The target is CheY, the chemotaxis protein, or a CheY-like receiver domain, from Flavobacteriaceae: MKIKNILLIDDSEIDNFINKSVLEKANMVENIIAKTSAKEALEYLSNTENEFPNIIFLDIRMPEMDGFEFLNECENFPDELKNKCVIFMLSSSIDPNDALRAEQHKVVKKYLTKPLTQSALENVVTYI

The starting design is a helical minibinder of 63 residues: SRYKEQLIEFLEELIEKLKEKGDSAEFLKREVEKVLEEYKRGRVKEEKVEDMVVYVVEFLYDQ

Predicted complex (target, then binder):
């Protein structure tokens, strides 16, 4: 196991299940946590008893707080935590404006389309 | 449940993707269609549906 902690943020339980299954099959992650809302994810990240994730896979289209709003909130975390964490957008949107907007955030390493694939994971490991 | 509805909709999307692959995916498409109908009727465990979904996603996206 080379990666300790991954956080999946997607309001779709089936998307979280699929992505978790792909990550487990790749056998490269010790812990996978899934949240179905950006607010629950922020609560998880703010709790100092939880280990901060090394990778976040983040959906854009979520009710109440979307992925862009989540990214804005993430700027408030201490740099020492953010420097150990990378964010990949993982979205069904093919709108190039979504990709451009997401990639304006320094914490976002890449915009990926759903579903997460083994070949996409090969690229993900090059950023850690 | 909301999850069951999401899973049904996702299976329907997978069936359309398999249809686009044509003859090479016809057998798998028919198997997914059968599982979808049984799931709608409550005659198959959700875990079996989830296993099918993972297999089909790998078939479509991860050669």
């Amino acid at each position: 196991m080379k990666i300790k902690n991954i956080l999946l943020i997607d309001d779709s339980e089936i998307d979280n299940f699929i992505n978790k299954s792909v990550l487990e099959k790749a056998n490269m992650v010790e812990n996978i946590i899934a949240k179905t809302s950006a607010k629950e994810a922020l609560e998880y990240l703010s709790n100092t008893e939880n280990e901060f994730p090394n990778i976040i896979f983040l959906d854009i289209r979520m009710p109440e707080m979307d992925g862009f709003e989540f990214l804005n909130e993430c700027e408030n975390f201490p740099d020492e935590l953010k420097n150990k964490c990378v964010i990949f957008m993982l979205s069904s949107s093919i709108d190039p404006n979504d990709a451009l907007r997401a990639e304006q955030h320094k914490v976002v390493k890449k915009y990926l389309t759903k579903p997460l694939t083994q070949s996409a994971l090969e690229n993900v490991v090059t950023y850690i | 449940s909301r999850y069951k509805e999401q899973l049904i909709e996702f299976l329907e999307e997978l069936i359309e993707k398999l249809k686009e692959k044509g003859d090479s995916a016809e057998f798998l498409k028919r198997e997914v269609e059968k599982v979808l109908e049984e799931y709608k009727r409550g005659r198959v465990k959700e875990e079996k549906v989830e296993d099918m979904v993972v297999y089909v996603v790998e078939f479509l996206y991860d050669q």

The site comprises the target's helical residues E13, I14, D15, F17, I18, S21, K25, Q118 and S119, and its loop residues D11, S12, P115 and T117. All structures and binding outcomes here come from computation, not measurement. Edits are always in the binder and carry forward only when they improve on the running best. That is initially the starting design, which cannot be placed reliably on the target.

The variant with D to E at position 62 is a predicted hit comparable to the running best. E62, in helix 3, rests against target T117 and Q118 and hydrogen bonds to the Q118 backbone, but these contacts bring no clear gain.

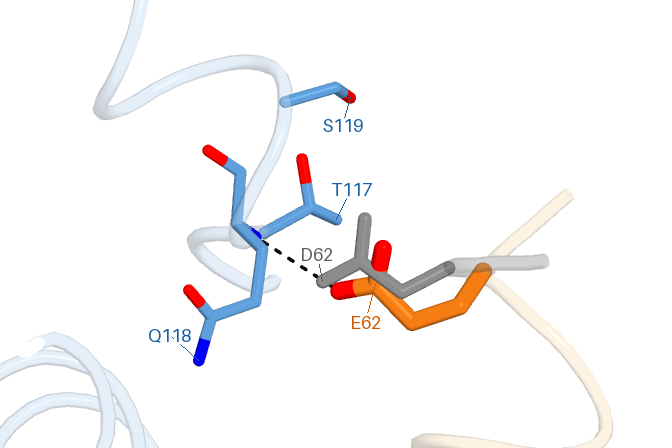
D to E at position 62 near target T117, Q118 and S119, with the old side chain gray, the new one orange and target residues blue. Dashes in these pictures mark polar contacts in a single prediction; the discussion ignores those that don't recur across predictions.

With Y to E at position 3, predicted affinity goes down. Helix 1 trades an aromatic ring for a negative charge, but neither design docks reliably, so contacts cannot explain the loss.

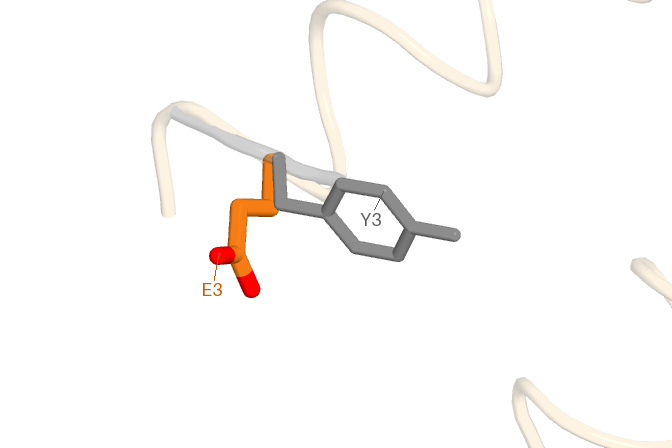
Y to E at position 3, with the old binder laid onto the new pose.

Carrying L to M at position 11, the binder is predicted to bind better than the running best. It now has a credible pose, although M11, in helix 1, makes no lasting target contact. The flexible methionine may help through packing within the binder. The edit is kept.

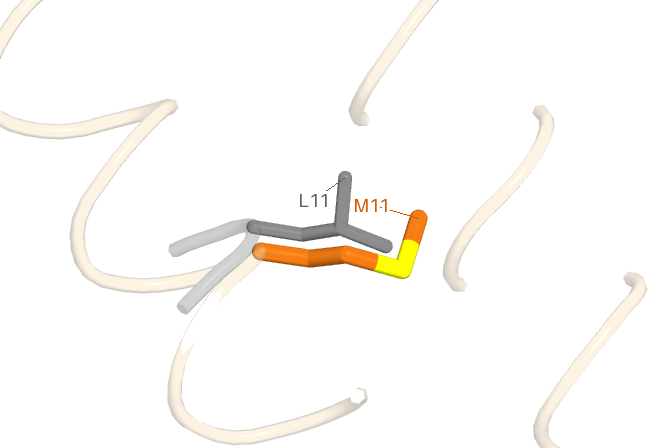
L to M at position 11, with no target residue close enough to draw.

Together, E to R at position 13 and D to G at position 62 leave modelled binding on par with the running best. Binder position 13 has no steady contact either way. Glycine gives up D62's packing against target T117 and Q118 and its backbone hydrogen bond, so these seem dispensable here, unless the arginine compensates.

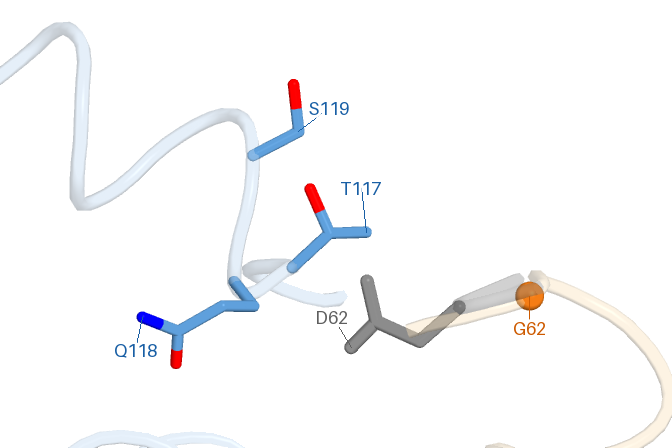
D to G at position 62 near target T117, Q118 and S119.

Under Q to M at position 6, the interface is expected to weaken. Q6, in helix 1, hydrogen bonds to the backbone of target E13. Methionine's side chain cannot donate such a bond, which may be why the pose becomes uncertain.

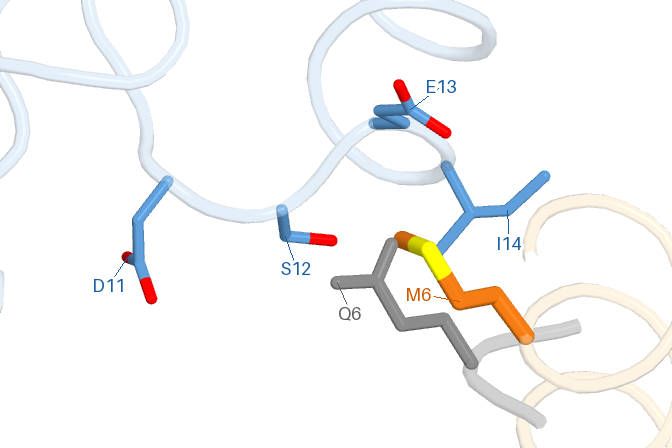
Q to M at position 6 near target D11, S12, E13 and I14.

In silico, S to A at position 24 with K to R at position 34 matches the running best in affinity. Both positions lie in helix 2 and engage the target neither before nor after, consistent with a neutral result.

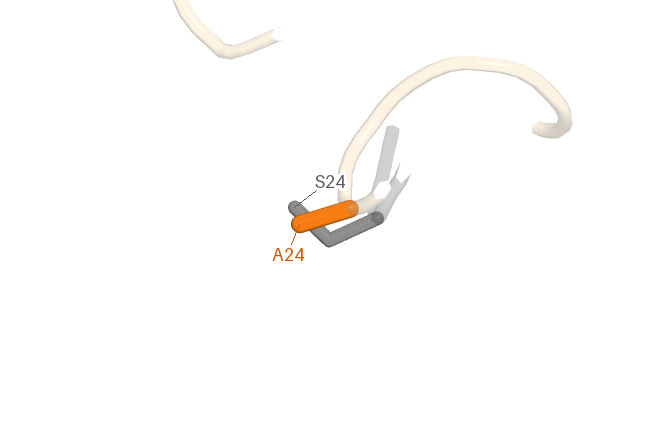
S to A at position 24, with no target residue in view.

The variant with E to K at position 50 is predicted to be about as strong a hit as the running best. Both side chains lean from helix 3 onto target F17. The contact probably uses their methylene groups, making the terminal charge unimportant.

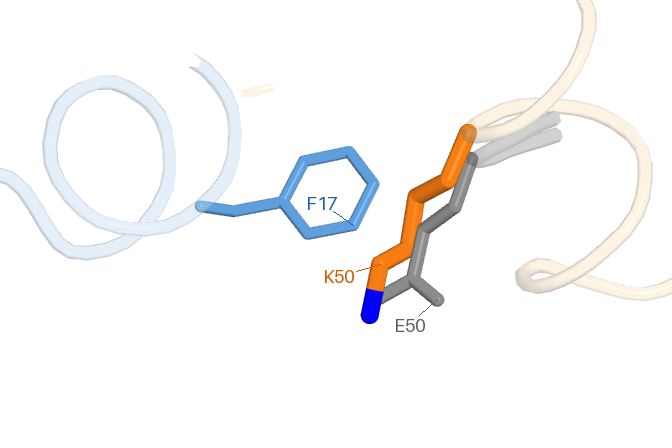
E to K at position 50 beside target F17.

With L to F at position 7, computed affinity drops sharply. L7, in helix 1, packs against target I14, whereas the variant has no dependable pose. Both residues are hydrophobic, so the likely problem is fitting a larger, rigid ring into leucine's space.

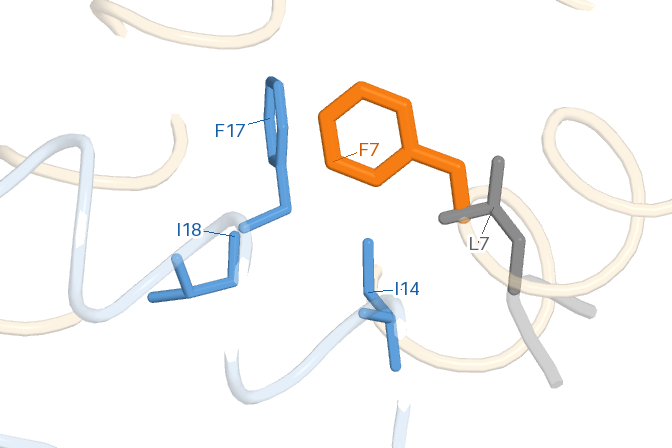
L to F at position 7 near target I14, F17 and I18.

Carrying F to Y at position 10, the binder is expected to bind better than the running best. Either ring reaches from helix 1 to target I14 and I18. The hydroxyl may suit the polar edge of this patch, though no new hydrogen bond accounts for the gain. Y10 is carried forward.

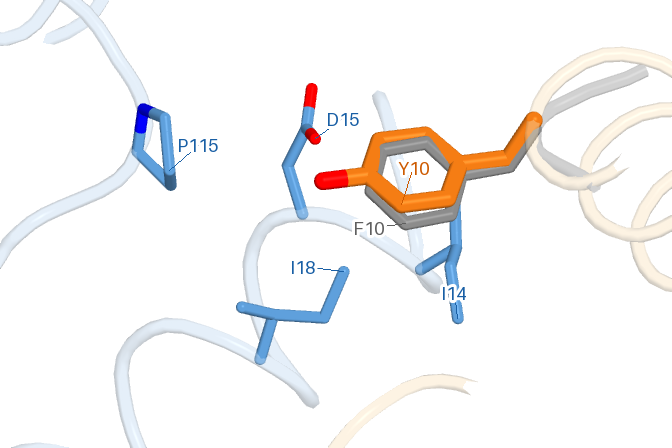
F to Y at position 10 near target I14, D15, I18 and P115.

On this background, D to E at position 62 makes predicted binding superior to the running best. Both acids touch target T117 and Q118 and hydrogen bond to the Q118 backbone. The extra methylene may ease the geometry, but the same edit is neutral in the starting design, so its benefit seems to depend on the intervening edits. E62 stays.

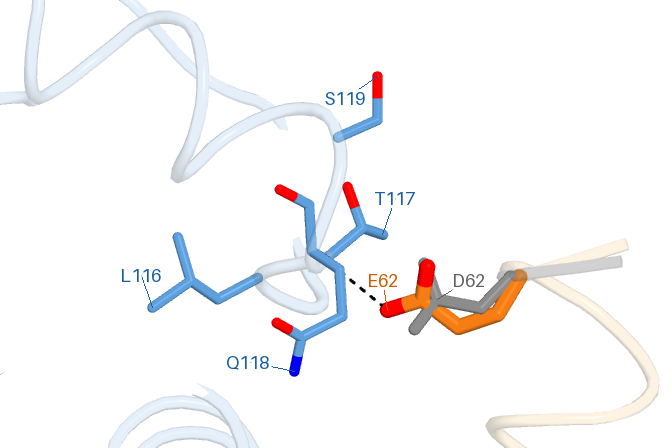
D to E at position 62 near target L116, T117, Q118 and S119.

Under Y to Q at position 3, the modelled interface becomes much weaker. Y3 lies against target E13 and I14, while Q3 meets target F17 in a shifted pose. Binder R2 loses its salt bridge and backbone hydrogen bond to target D11 and pairs with target E13. Binder Q6 trades its hydrogen bond for packing on target I14, and binder L7 reaches target F17. The tyrosine apparently holds helix 1 in register.

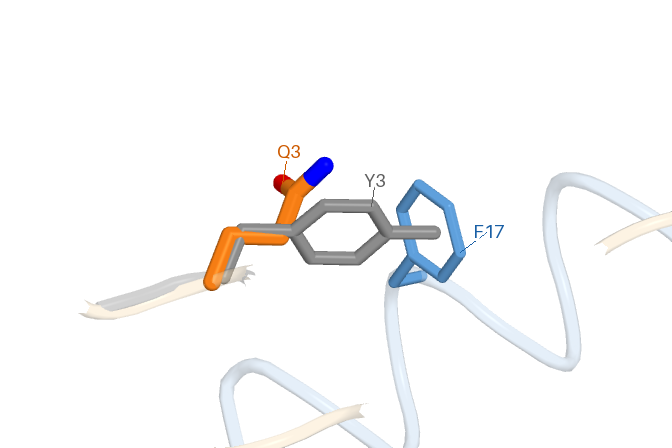
Y to Q at position 3 near target F17, with the old binder laid onto the new pose.

In silico, affinity with Y to R at position 10 declines steeply. Arginine gains a salt bridge to target D15, and binder V53 now touches target I14, but the ring's packing on target I14 and I18 is gone. An ion pair seems poor compensation for that hydrophobic cover.

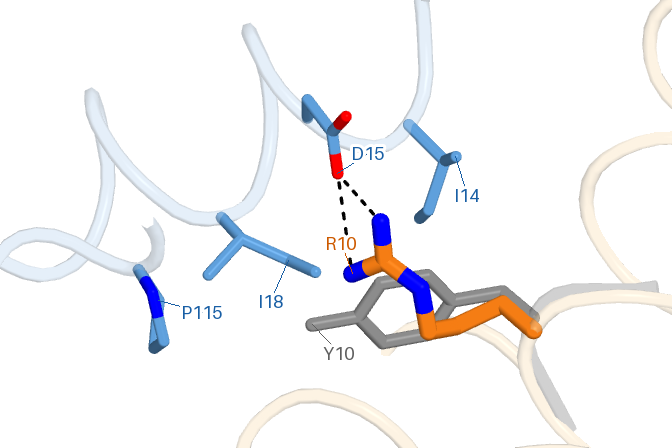
Y to R at position 10 near target I14, D15, I18 and P115.

The variant with Y to T at position 61 and E to K at position 62 is a far weaker predicted hit than the running best. Beforehand, Y61 sits on target P115 and E62 on target T117 and Q118; afterwards, no reliable pose emerges. Aromatic rings pack well against proline, so losing one plausibly hurts, but the charge reversal could also be responsible.

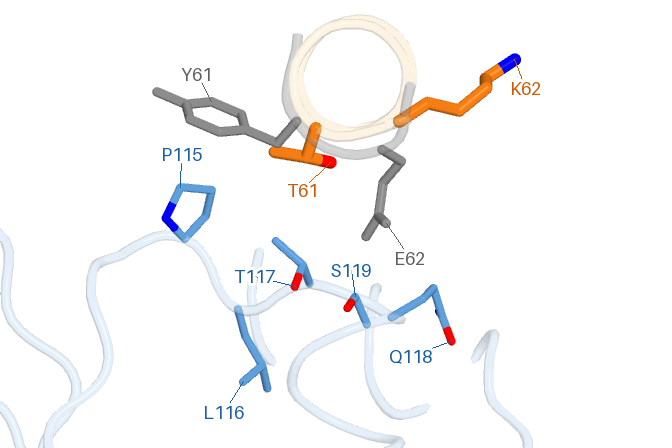
Y to T at position 61 and E to K at position 62 near target P115 through S119.

With Y to N at position 3 and L to V at position 7, predicted affinity falls a long way. Both original residues contact target I14, and the variant's placement is uncertain. Smaller side chains probably leave I14 poorly covered, although their effects cannot be separated.

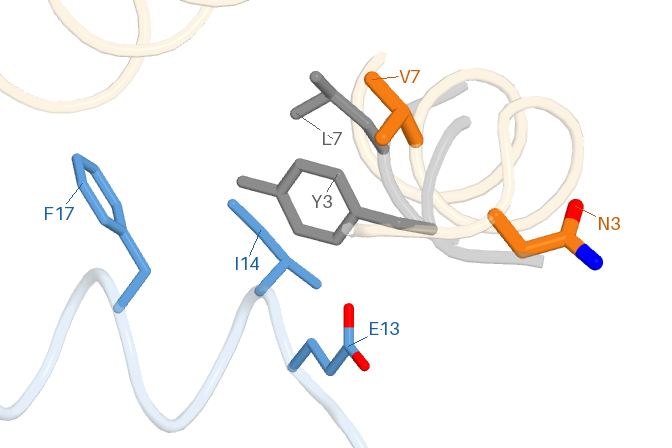
Y to N at position 3 and L to V at position 7, laid onto the earlier pose near target E13, I14 and F17.

Carrying V to Q at position 54 and V to T at position 57, the binder is predicted to bind far worse. In helix 3, Q54 retains contact with target F17 and adds packing and a hydrogen bond with target S21. T57 keeps target P115, but both it and binder V53 lose target I18. Together, these polar groups appear ill suited to the hydrophobic patch.

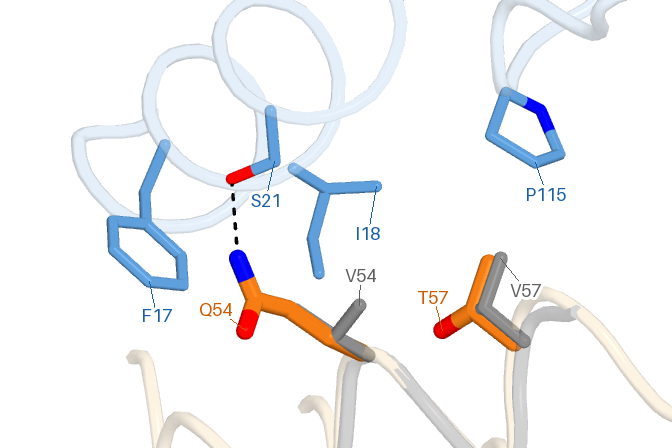
V to Q at position 54 and V to T at position 57 near target F17, I18, S21 and P115.

For modelled binding, E to R at position 58 is greatly inferior to the running best. E58, in helix 3, forms a salt bridge with target K25. Arginine still touches that lysine but presumably repels it. Across the interface, binder R2 also loses its hold on target D11.

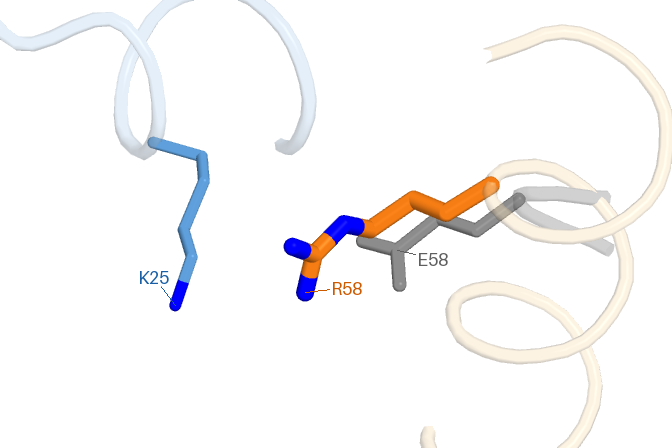
E to R at position 58 beside target K25.

Under Y to D at position 55 and L to V at position 60, the interface is expected to strengthen. Neither helix 3 position contacts the target steadily, before or after. Binder V53 even loses target I18, and binder V57 loses target P115, so contacts do not explain the gain. Both edits are kept, with neither credited alone.

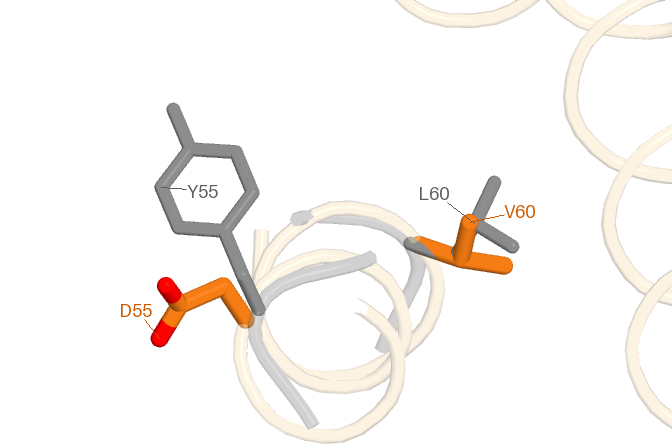
Y to D at position 55 and L to V at position 60, with no target residue in view.

The overall best carries Y10, M11, D55, V60 and E62, and is predicted to bind far better than the start: SRYKEQLIEYMEELIEKLKEKGDSAEFLKREVEKVLEEYKRGRVKEEKVEDMVVDVVEFVYEQ

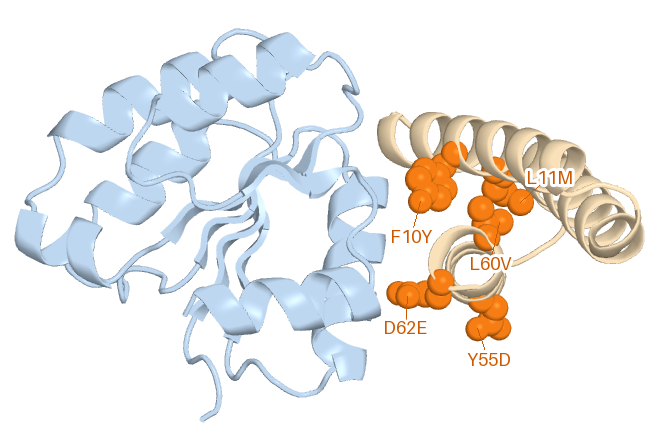
The final complex, with the target pale blue, the binder pale orange and side chains that differ from the start as orange spheres.

The predictions favor a binder whose helices 1 and 3 cover target I14, F17 and I18 with well-fitted hydrophobic groups: tyrosines at positions 3 and 10, leucine at 7, and valines at 54 and 57. Around this patch, they favor binder R2 paired with target D11, binder E58 paired with target K25, and binder Q6 bonded to the target E13 backbone. Binder Y61 and E62 complete the interface along target P115, T117 and Q118, while position 50 accepts glutamate or lysine. The changes to avoid are losing the ring at 3 or 10, adding a ring at 7, removing the hydrogen bond donor at 6, making 54 and 57 polar together, and placing a positive charge opposite target K25.